The starting design is a 64-residue minibinder that lays a β-sheet and its loops against a DUF2490 domain-containing protein from Halieaceae. All structures and effects on binding described here are computed, and none has been measured.

Target sequence: MRVFPALLGALLFYSVLPAHAEPTINEYNAYLKKGPWTALYRRSEGTWHAQLTRKAGAFTLGYRQADLRLAREHRGSIEQALMKRGNVSLAHRLEYRSFDRSRLDDHWRYRLIVDYRHPVTDKVVAWVRLQPRLAHFGGRRLFDARDQVGLEFQFGSLRLSPFYERYALRRWDRHGGNVIGLHATIEL

Starting binder sequence: MREEVVYRGRYVKVIVIPGPDTYYADFYDLFGDIVLELEAPLTDEGFEKLKKEAQEIARELESR

Computed backbone of the complex, before any changes:
């Protein structure tokens, strides 16, 4: 049985929720990878992010600057790969967020990252990423989530991956919005 | 004690929620990341004042 129609059906099913009047946002990501290093540049709707990460074994250290339209963020992170079994991988990440042009206190955010990647062909991968997140500040906790589905197409050293993301706000299931985006990756 | 979305724009969404000691007005950007927070006393008057203040700030931010 071909898996591609089922994964496409799942993508389309997730898109039903945007009909409830939450905006759909376009997001474009460019990644350059060389050895243990990855540089990210993201653009969306007048915002940008720039990030540099370095992998060392099971750990990845990161620094990001972002202009989020409403604030400027500086973010440090450490991510640990926890498990890879078959097509499923699990990691978690601790992030420290600091802000300019905002009265939001600096805070820690934790996320679990569950990836599923299914090779459809030797050049095409269907993928799902689930990212429940917990932020701690002001003596309280905020839970949200970012869940993504996409396809990745490989063209030599270039990979292009259109994706859809649905995100939830706060500690429970309030739908916060939708992203239709693209990841473009160049292996150097 | 009340929880209410008090502003819903394309670039700014604001939710007022009760905290342990105060009300919070949490401002979310277009990607749902929290980027600003205000507080007011945990009273009906505090809620209404916070809602009005948050709406004024949100309108200004939305128009940038």

The binder's loop from Leu30 to Ile34 sits against target strands, where Asp33 pairs with a cluster of arginines and Ile34 rests on Leu104, Phe137 and Leu142. To one side, binder Arg10 forms a salt bridge with target Glu45. Elsewhere, binder Asp26 and Glu37 pair with target Arg140, and Val12, Val35 and Leu61 gather around target Leu70. Each step makes substitutions in the current lead, which is the best design so far, and is judged against it.

Step 1 changes Glu3 to Phe and Asp29 to Met, and the binder is predicted to grip the target more loosely than the starting design does. Both loop residues originally make only glancing contact, Glu3 with target Arg170 and Arg171, and Asp29 with target Leu68 and Leu70. The variant has no reliable modelled pose, so the effect of trading either acid for a hydrophobic side chain cannot be traced.

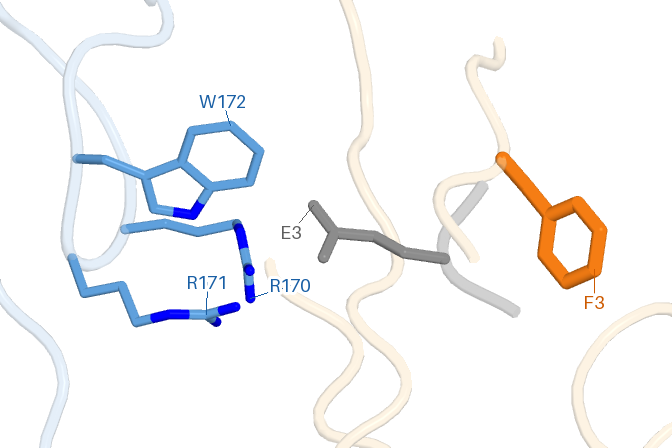
Glu3 to Phe near target Arg170, Arg171 and Trp172, with the variant laid onto the earlier pose, the old side chain gray, the new one orange and target residues blue. Here and below, any dashes link polar atoms that lie close in one sampled model; a bond that most other predictions lack is treated as absent in the text.

In step 2, predicted binding after Leu36 to Phe is stronger. Leu36, on the binder's fourth strand, lies against target Arg103, whereas Phe36 covers both Ser102 and Arg103. The broader, flat ring probably buries more of this target loop. The variant becomes the current lead.

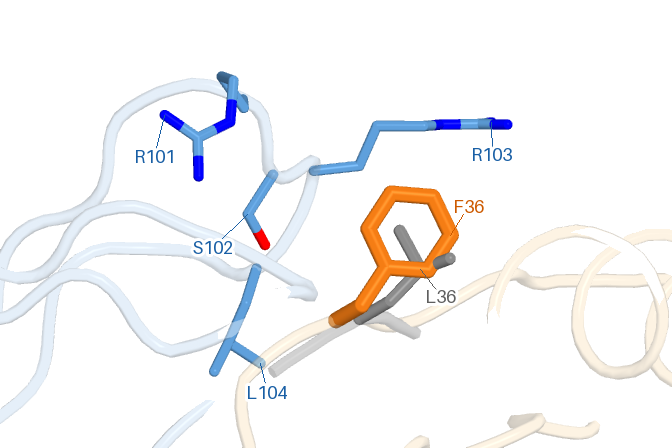
Leu36 to Phe, with target residues Arg101 to Leu104.

Step 3, Arg10 to Pro within a binding loop, is predicted to disfavor binding. Arg10 donates a hydrogen bond to the backbone of target Thr24, lies along Ile25 and pairs with Glu45. Proline has neither charge nor a donor and only grazes Ile25, while neighboring binder Tyr11 loses its hydrogen bond to target Glu45. These lost polar contacts plausibly explain the decline.

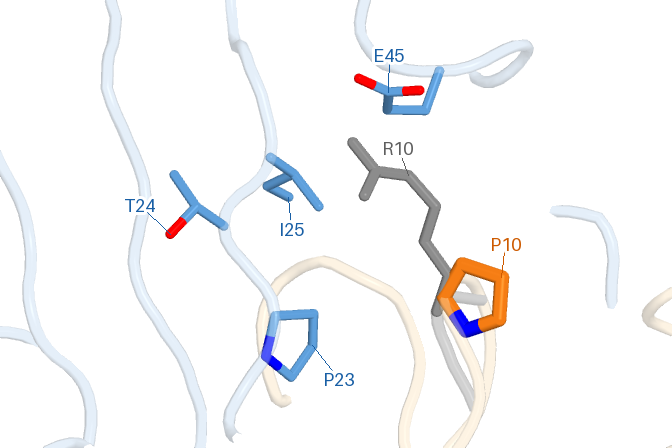
Arg10 to Pro, with target Pro23, Thr24, Ile25 and Glu45.

Step 4 assesses Tyr28 to Lys together with Val35 to Tyr, and the variant is predicted to bind far less strongly than the current lead. On the third strand, Tyr28 contacts target Leu142 and Leu169. On the fourth, Val35 fits against target Leu68 and Leu70 and bonds to Ser102 through its backbone. The variant cannot be placed with confidence. A charge beside the first leucine pair or added bulk beside the second could each be responsible.

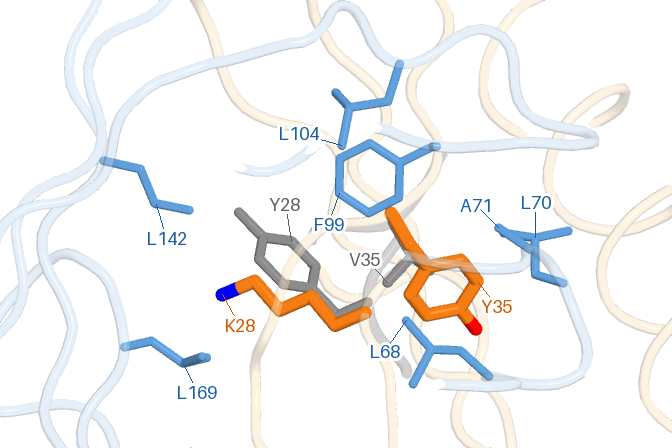
Val35 to Tyr and Tyr28 to Lys, with target Leu68, Leu70, Phe99, Leu142 and Leu169.

With Ile17 to Leu in step 5, predicted binding is essentially unaffected. This second-strand residue brushes target Arg140 and Arg170 before the change, and Arg140 and Arg171 after it. Exchanging similar hydrophobic side chains at the rim seems to matter little, and the lead keeps Ile17.

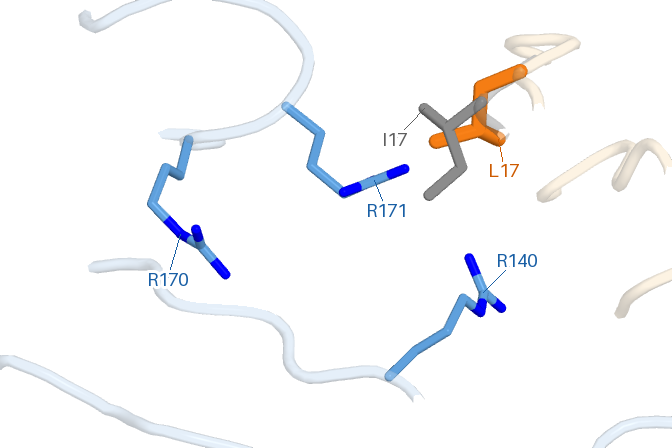
Ile17 to Leu, with target Arg140, Arg170 and Arg171.

Step 6 combines Arg8 to Met with Phe31 to Asn, which likely favors complex formation in the prediction. On the first strand, Arg8 gives up a salt bridge to target Glu22 and a hydrogen bond to His175, and Met8 rests against His175 instead. In the loop, Asn31 drops the ring's contacts with target Glu27 and Ser44 but keeps the backbone bond to Arg146. Binder Gly32 gains its own backbone bond to target Arg146, and Val35 reaches target Phe99. A smaller, polar residue may let the loop settle on this polar surface, but neither substitution can be credited alone. Both are carried forward.

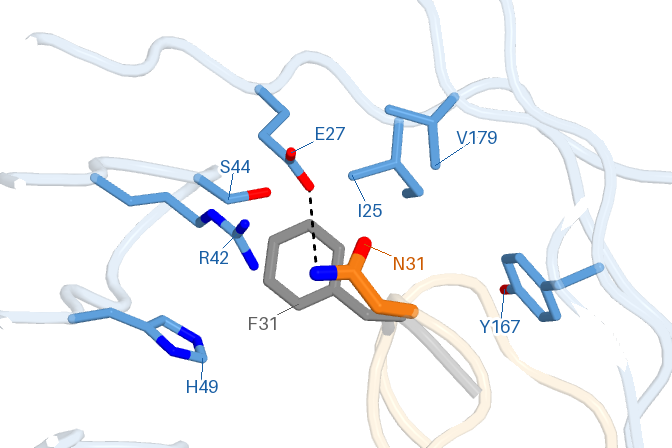
Phe31 to Asn, with target Ile25, Glu27, Ser44 and Tyr167.

Once step 7 changes Arg10 to Met and Phe36 to Ala, the binder is expected to hold the target much more loosely. Met10 keeps no stable contact where arginine engaged target Thr24, Ile25 and Glu45. Phe36 covers target Leu70 and Ser102 in the current lead, but Ala36 only skims Ser102, Arg103 and Leu104. Both losses agree with earlier steps, although their shares cannot be separated.

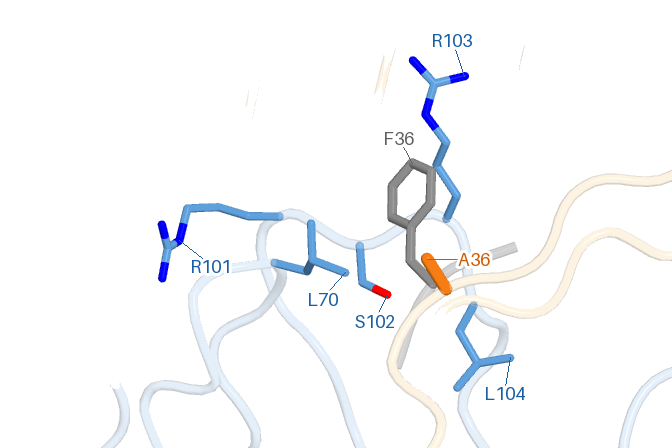
Phe36 to Ala, with target Leu70, Ser102, Arg103 and Leu104.

Computed binding after step 8, Phe27 to Met with Leu38 to Gln, is much weaker. Phe27, on the third strand, leans on target Leu70, and Met27 loses that contact. Position 38 hardly reaches target Arg103 with either side chain. The lost ring is the more visible change, but a polar residue at 38 might also disturb the binder's own fold.

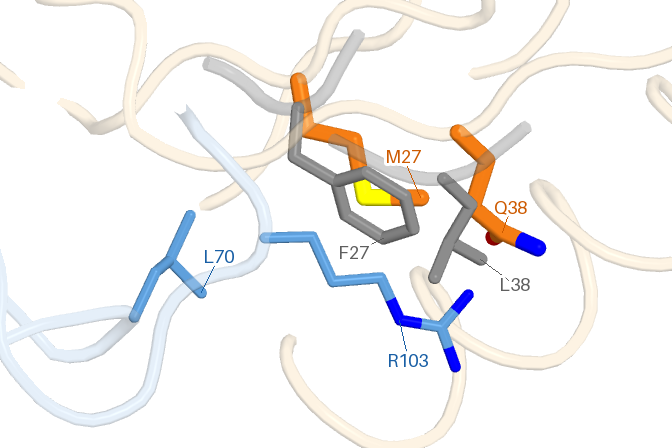
Phe27 to Met and Leu38 to Gln, with target Leu70 and Arg103.

Step 9 places Arg10 to Lys in the binding region, and this is predicted to work against binding. Lys10 keeps the salt bridge to target Glu45 and lies on Pro23 and Ile25, but the hydrogen bond to the Thr24 backbone disappears. Positive charge alone appears insufficient, probably because arginine's branched guanidinium group can serve two acceptors more readily than lysine's single amine.

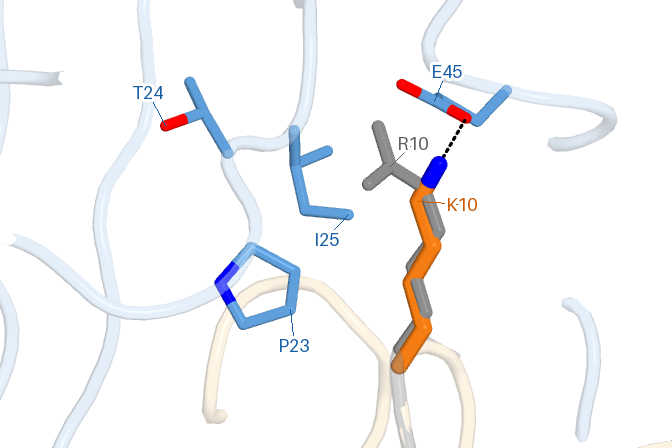
Arg10 to Lys, with target Pro23, Thr24, Ile25 and Glu45.

The step 10 variant, Arg10 to Pro with Asp33 to Ile, binds far less strongly than the current lead in the prediction. Besides removing the Arg10 contacts, it takes away the carboxylate that pairs with target Arg75, Arg109, Arg133 and Arg146, and no dependable pose emerges. Pro10 alone caused a smaller decline in an earlier lead, which suggests that placing a hydrophobic residue in this arginine cluster adds to the cost.

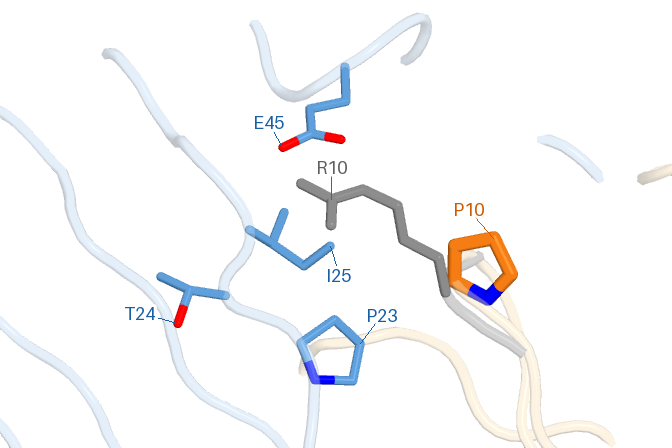
Arg10 to Pro, laid onto the earlier pose, with target Pro23, Thr24, Ile25 and Glu45.

With Leu61 to Ala in step 11, predicted binding improves. Both side chains, near the end of the binder's helix, touch target Leu70, and Ala61 adds a backbone hydrogen bond to target Arg69, while binder Val35 loses contact with target Phe99. The smaller residue may ease the helix's approach, although Leu61 makes the same bond in the starting design, so the explanation is tentative. Ala61 enters the lead.

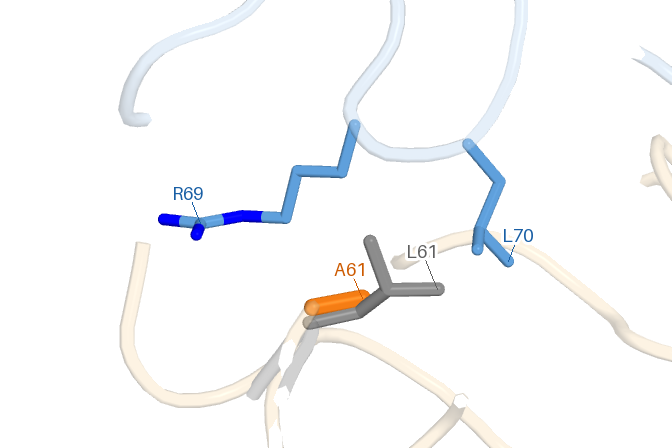
Leu61 to Ala, with target Arg69 and Leu70.

Step 12, Glu37 to Asp, likely leaves modelled complex formation about as it was. Either acid on the fourth strand contacts target Leu104 and forms a salt bridge with Arg140. The long, flexible arginine can presumably accommodate the shorter partner. Glu37 is retained.

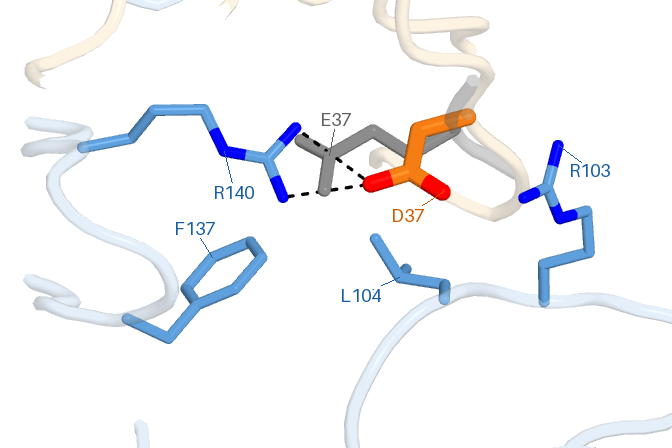
Glu37 to Asp, with target Arg103, Leu104, Phe137 and Arg140.

Once Gly32 to Asn is made in step 13, the binder is predicted to grip far more loosely than the current lead does. Gly32 bonds through its backbone to target Arg146, whereas Asn32 bonds to and rests on target Tyr167. Binder Ile15 and Tyr28 pick up target Trp172, and Lys13 leaves target Leu169. These shifts suggest that a side chain here reseats the loop and its surroundings in a poorer arrangement.

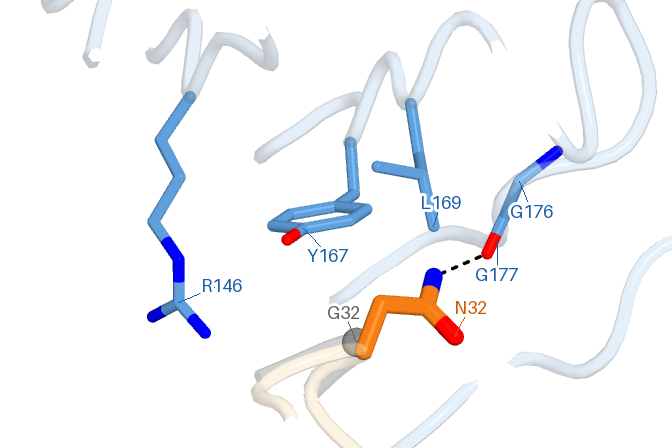
Gly32 to Asn, with target Arg146, Tyr167 and Leu169.

In step 14, binding after Tyr11 to Phe is computed to be weaker. The ring of this loop residue still lies against target Glu45 and Arg69, but without the hydroxyl it cannot hydrogen bond to Glu45. Binder Leu30 also loses contact with that glutamate, and Gly32 loses its bond to target Arg146. The hydroxyl thus appears to help hold this region in place.

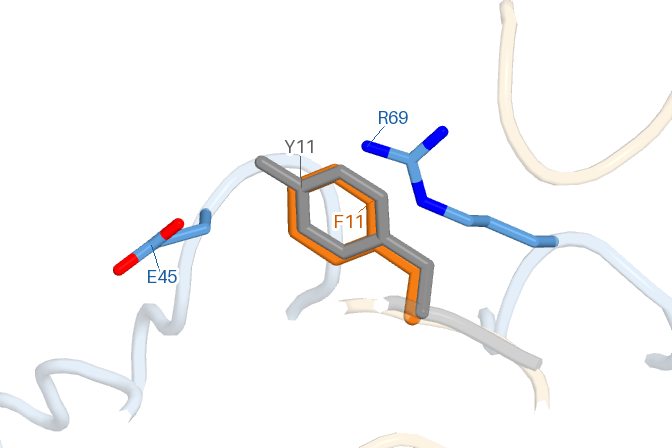
Tyr11 to Phe, with target Glu45 and Arg69.

Step 15, Met8 to Gln at the edge of the binding region, disfavors predicted binding. Met8 rests on target His175, while Gln8 only brushes Glu22 and Pro23, and binder Ile15 loses contact with target Leu169. The two side chains are similar in length, so methionine's nonpolar surface is probably what suits the histidine ring.

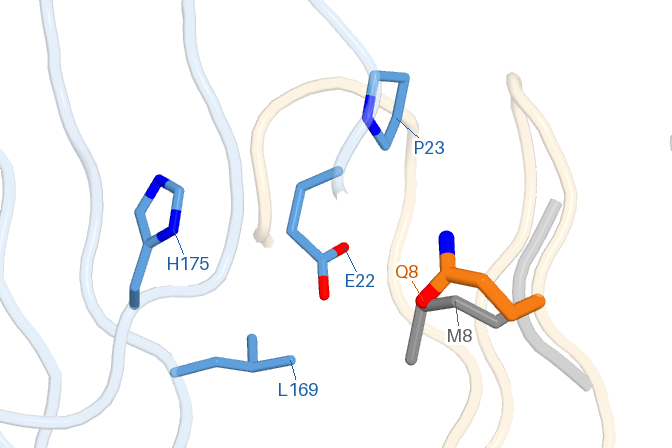
Met8 to Gln, with target Glu22, Pro23, Leu169 and His175.

Step 16 assesses Asp26 to Trp, and the variant is predicted to bind about as strongly as the current lead. On the third strand, Asp26 forms a salt bridge with target Arg140, whereas Trp26 spreads over Phe137, Arg140 and Leu142. The added packing may roughly offset the lost ion pair. The lead keeps Asp26.

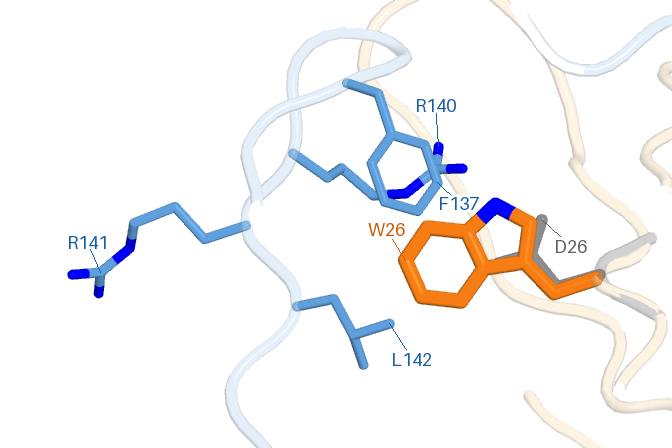
Asp26 to Trp, with target Phe137, Arg140 and Leu142.

With Arg10 to Lys and Phe27 to Tyr in step 17, predicted binding suffers greatly. Lys10 again retains target Glu45 but loses the bond to Thr24, and Tyr27 still touches target Leu70. The decline exceeds that of Lys10 alone in an earlier lead, hinting that the added hydroxyl is poorly accommodated, although its contacts do not show why.

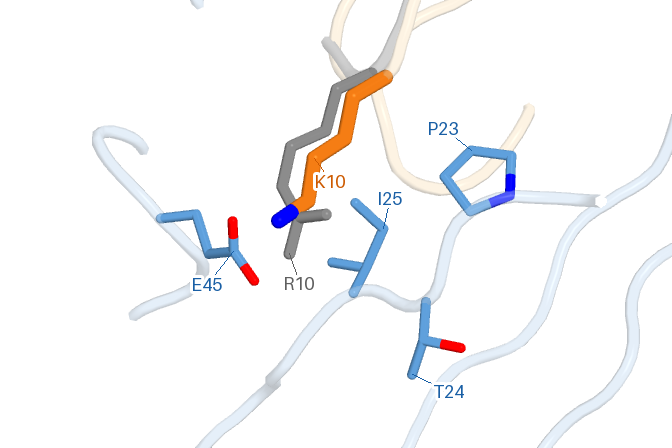
Arg10 to Lys, with target Pro23, Thr24, Ile25 and Glu45.

Step 18, Tyr24 to Glu, likely disfavors complex formation in the model. Tyr24, on the third strand, lies against target Arg140, and Glu24 keeps that contact while adding a salt bridge, so the contacts alone do not explain the result. Binder Asp26 and Glu37 already pair with this arginine, and a third acid may add more repulsion than attraction while giving up the ring's surface.

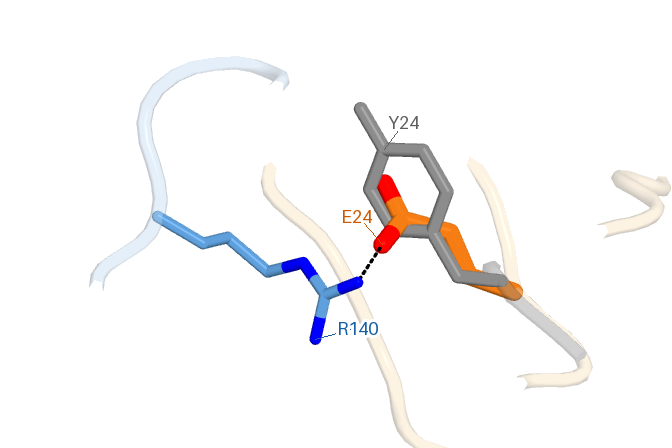
Tyr24 to Glu, with target Arg140.

The best design overall is the lead from step 11, which carries Arg8 to Met, Phe31 to Asn, Leu36 to Phe and Leu61 to Ala. It is predicted to bind far better than the starting design, with a confidently modelled interface.

Final binder sequence: MREEVVYMGRYVKVIVIPGPDTYYADFYDLNGDIVFELEAPLTDEGFEKLKKEAQEIAREAESR

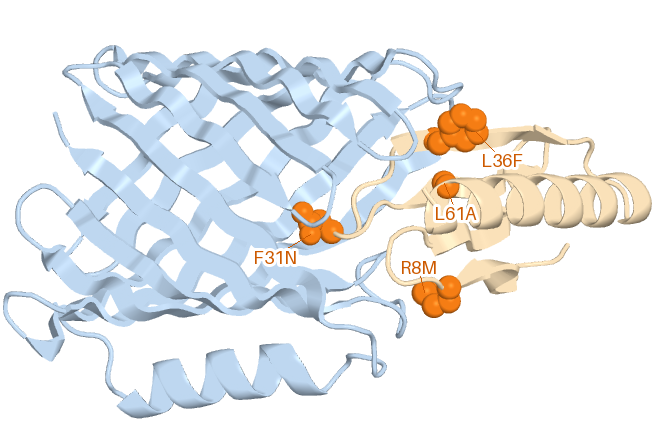
The final complex, with the target pale blue, the binder pale orange and side chains that differ from the start shown as orange spheres.

For this target, the predictions favor a compact, polar loop with Asp33 facing the target's arginine cluster and glycine at 32 beside target Arg146. Asn31, introduced together with Met8, fits this loop and hydrogen bonds to target Glu27. Near target Glu45, they favor Arg10, which also reaches the Thr24 backbone, and Tyr11 with its hydroxyl. Around target Leu70, they favor nonpolar residues of matched size: an aromatic Phe36, a small Ala61 and, on evidence from paired substitutions only, Phe27 and Val35. Met8 suits target His175, and Tyr24 suits target Arg140. Position 17 tolerates leucine, 26 tryptophan and 37 aspartate, all without predicted gain.

The predictions argue against replacing Arg10, even with lysine, against asparagine at 32 or glutamine at 8, and against a third acid beside target Arg140. Less directly, they caution against making position 33 hydrophobic or disturbing the contacts of Tyr28 and Val35 with the target's leucines.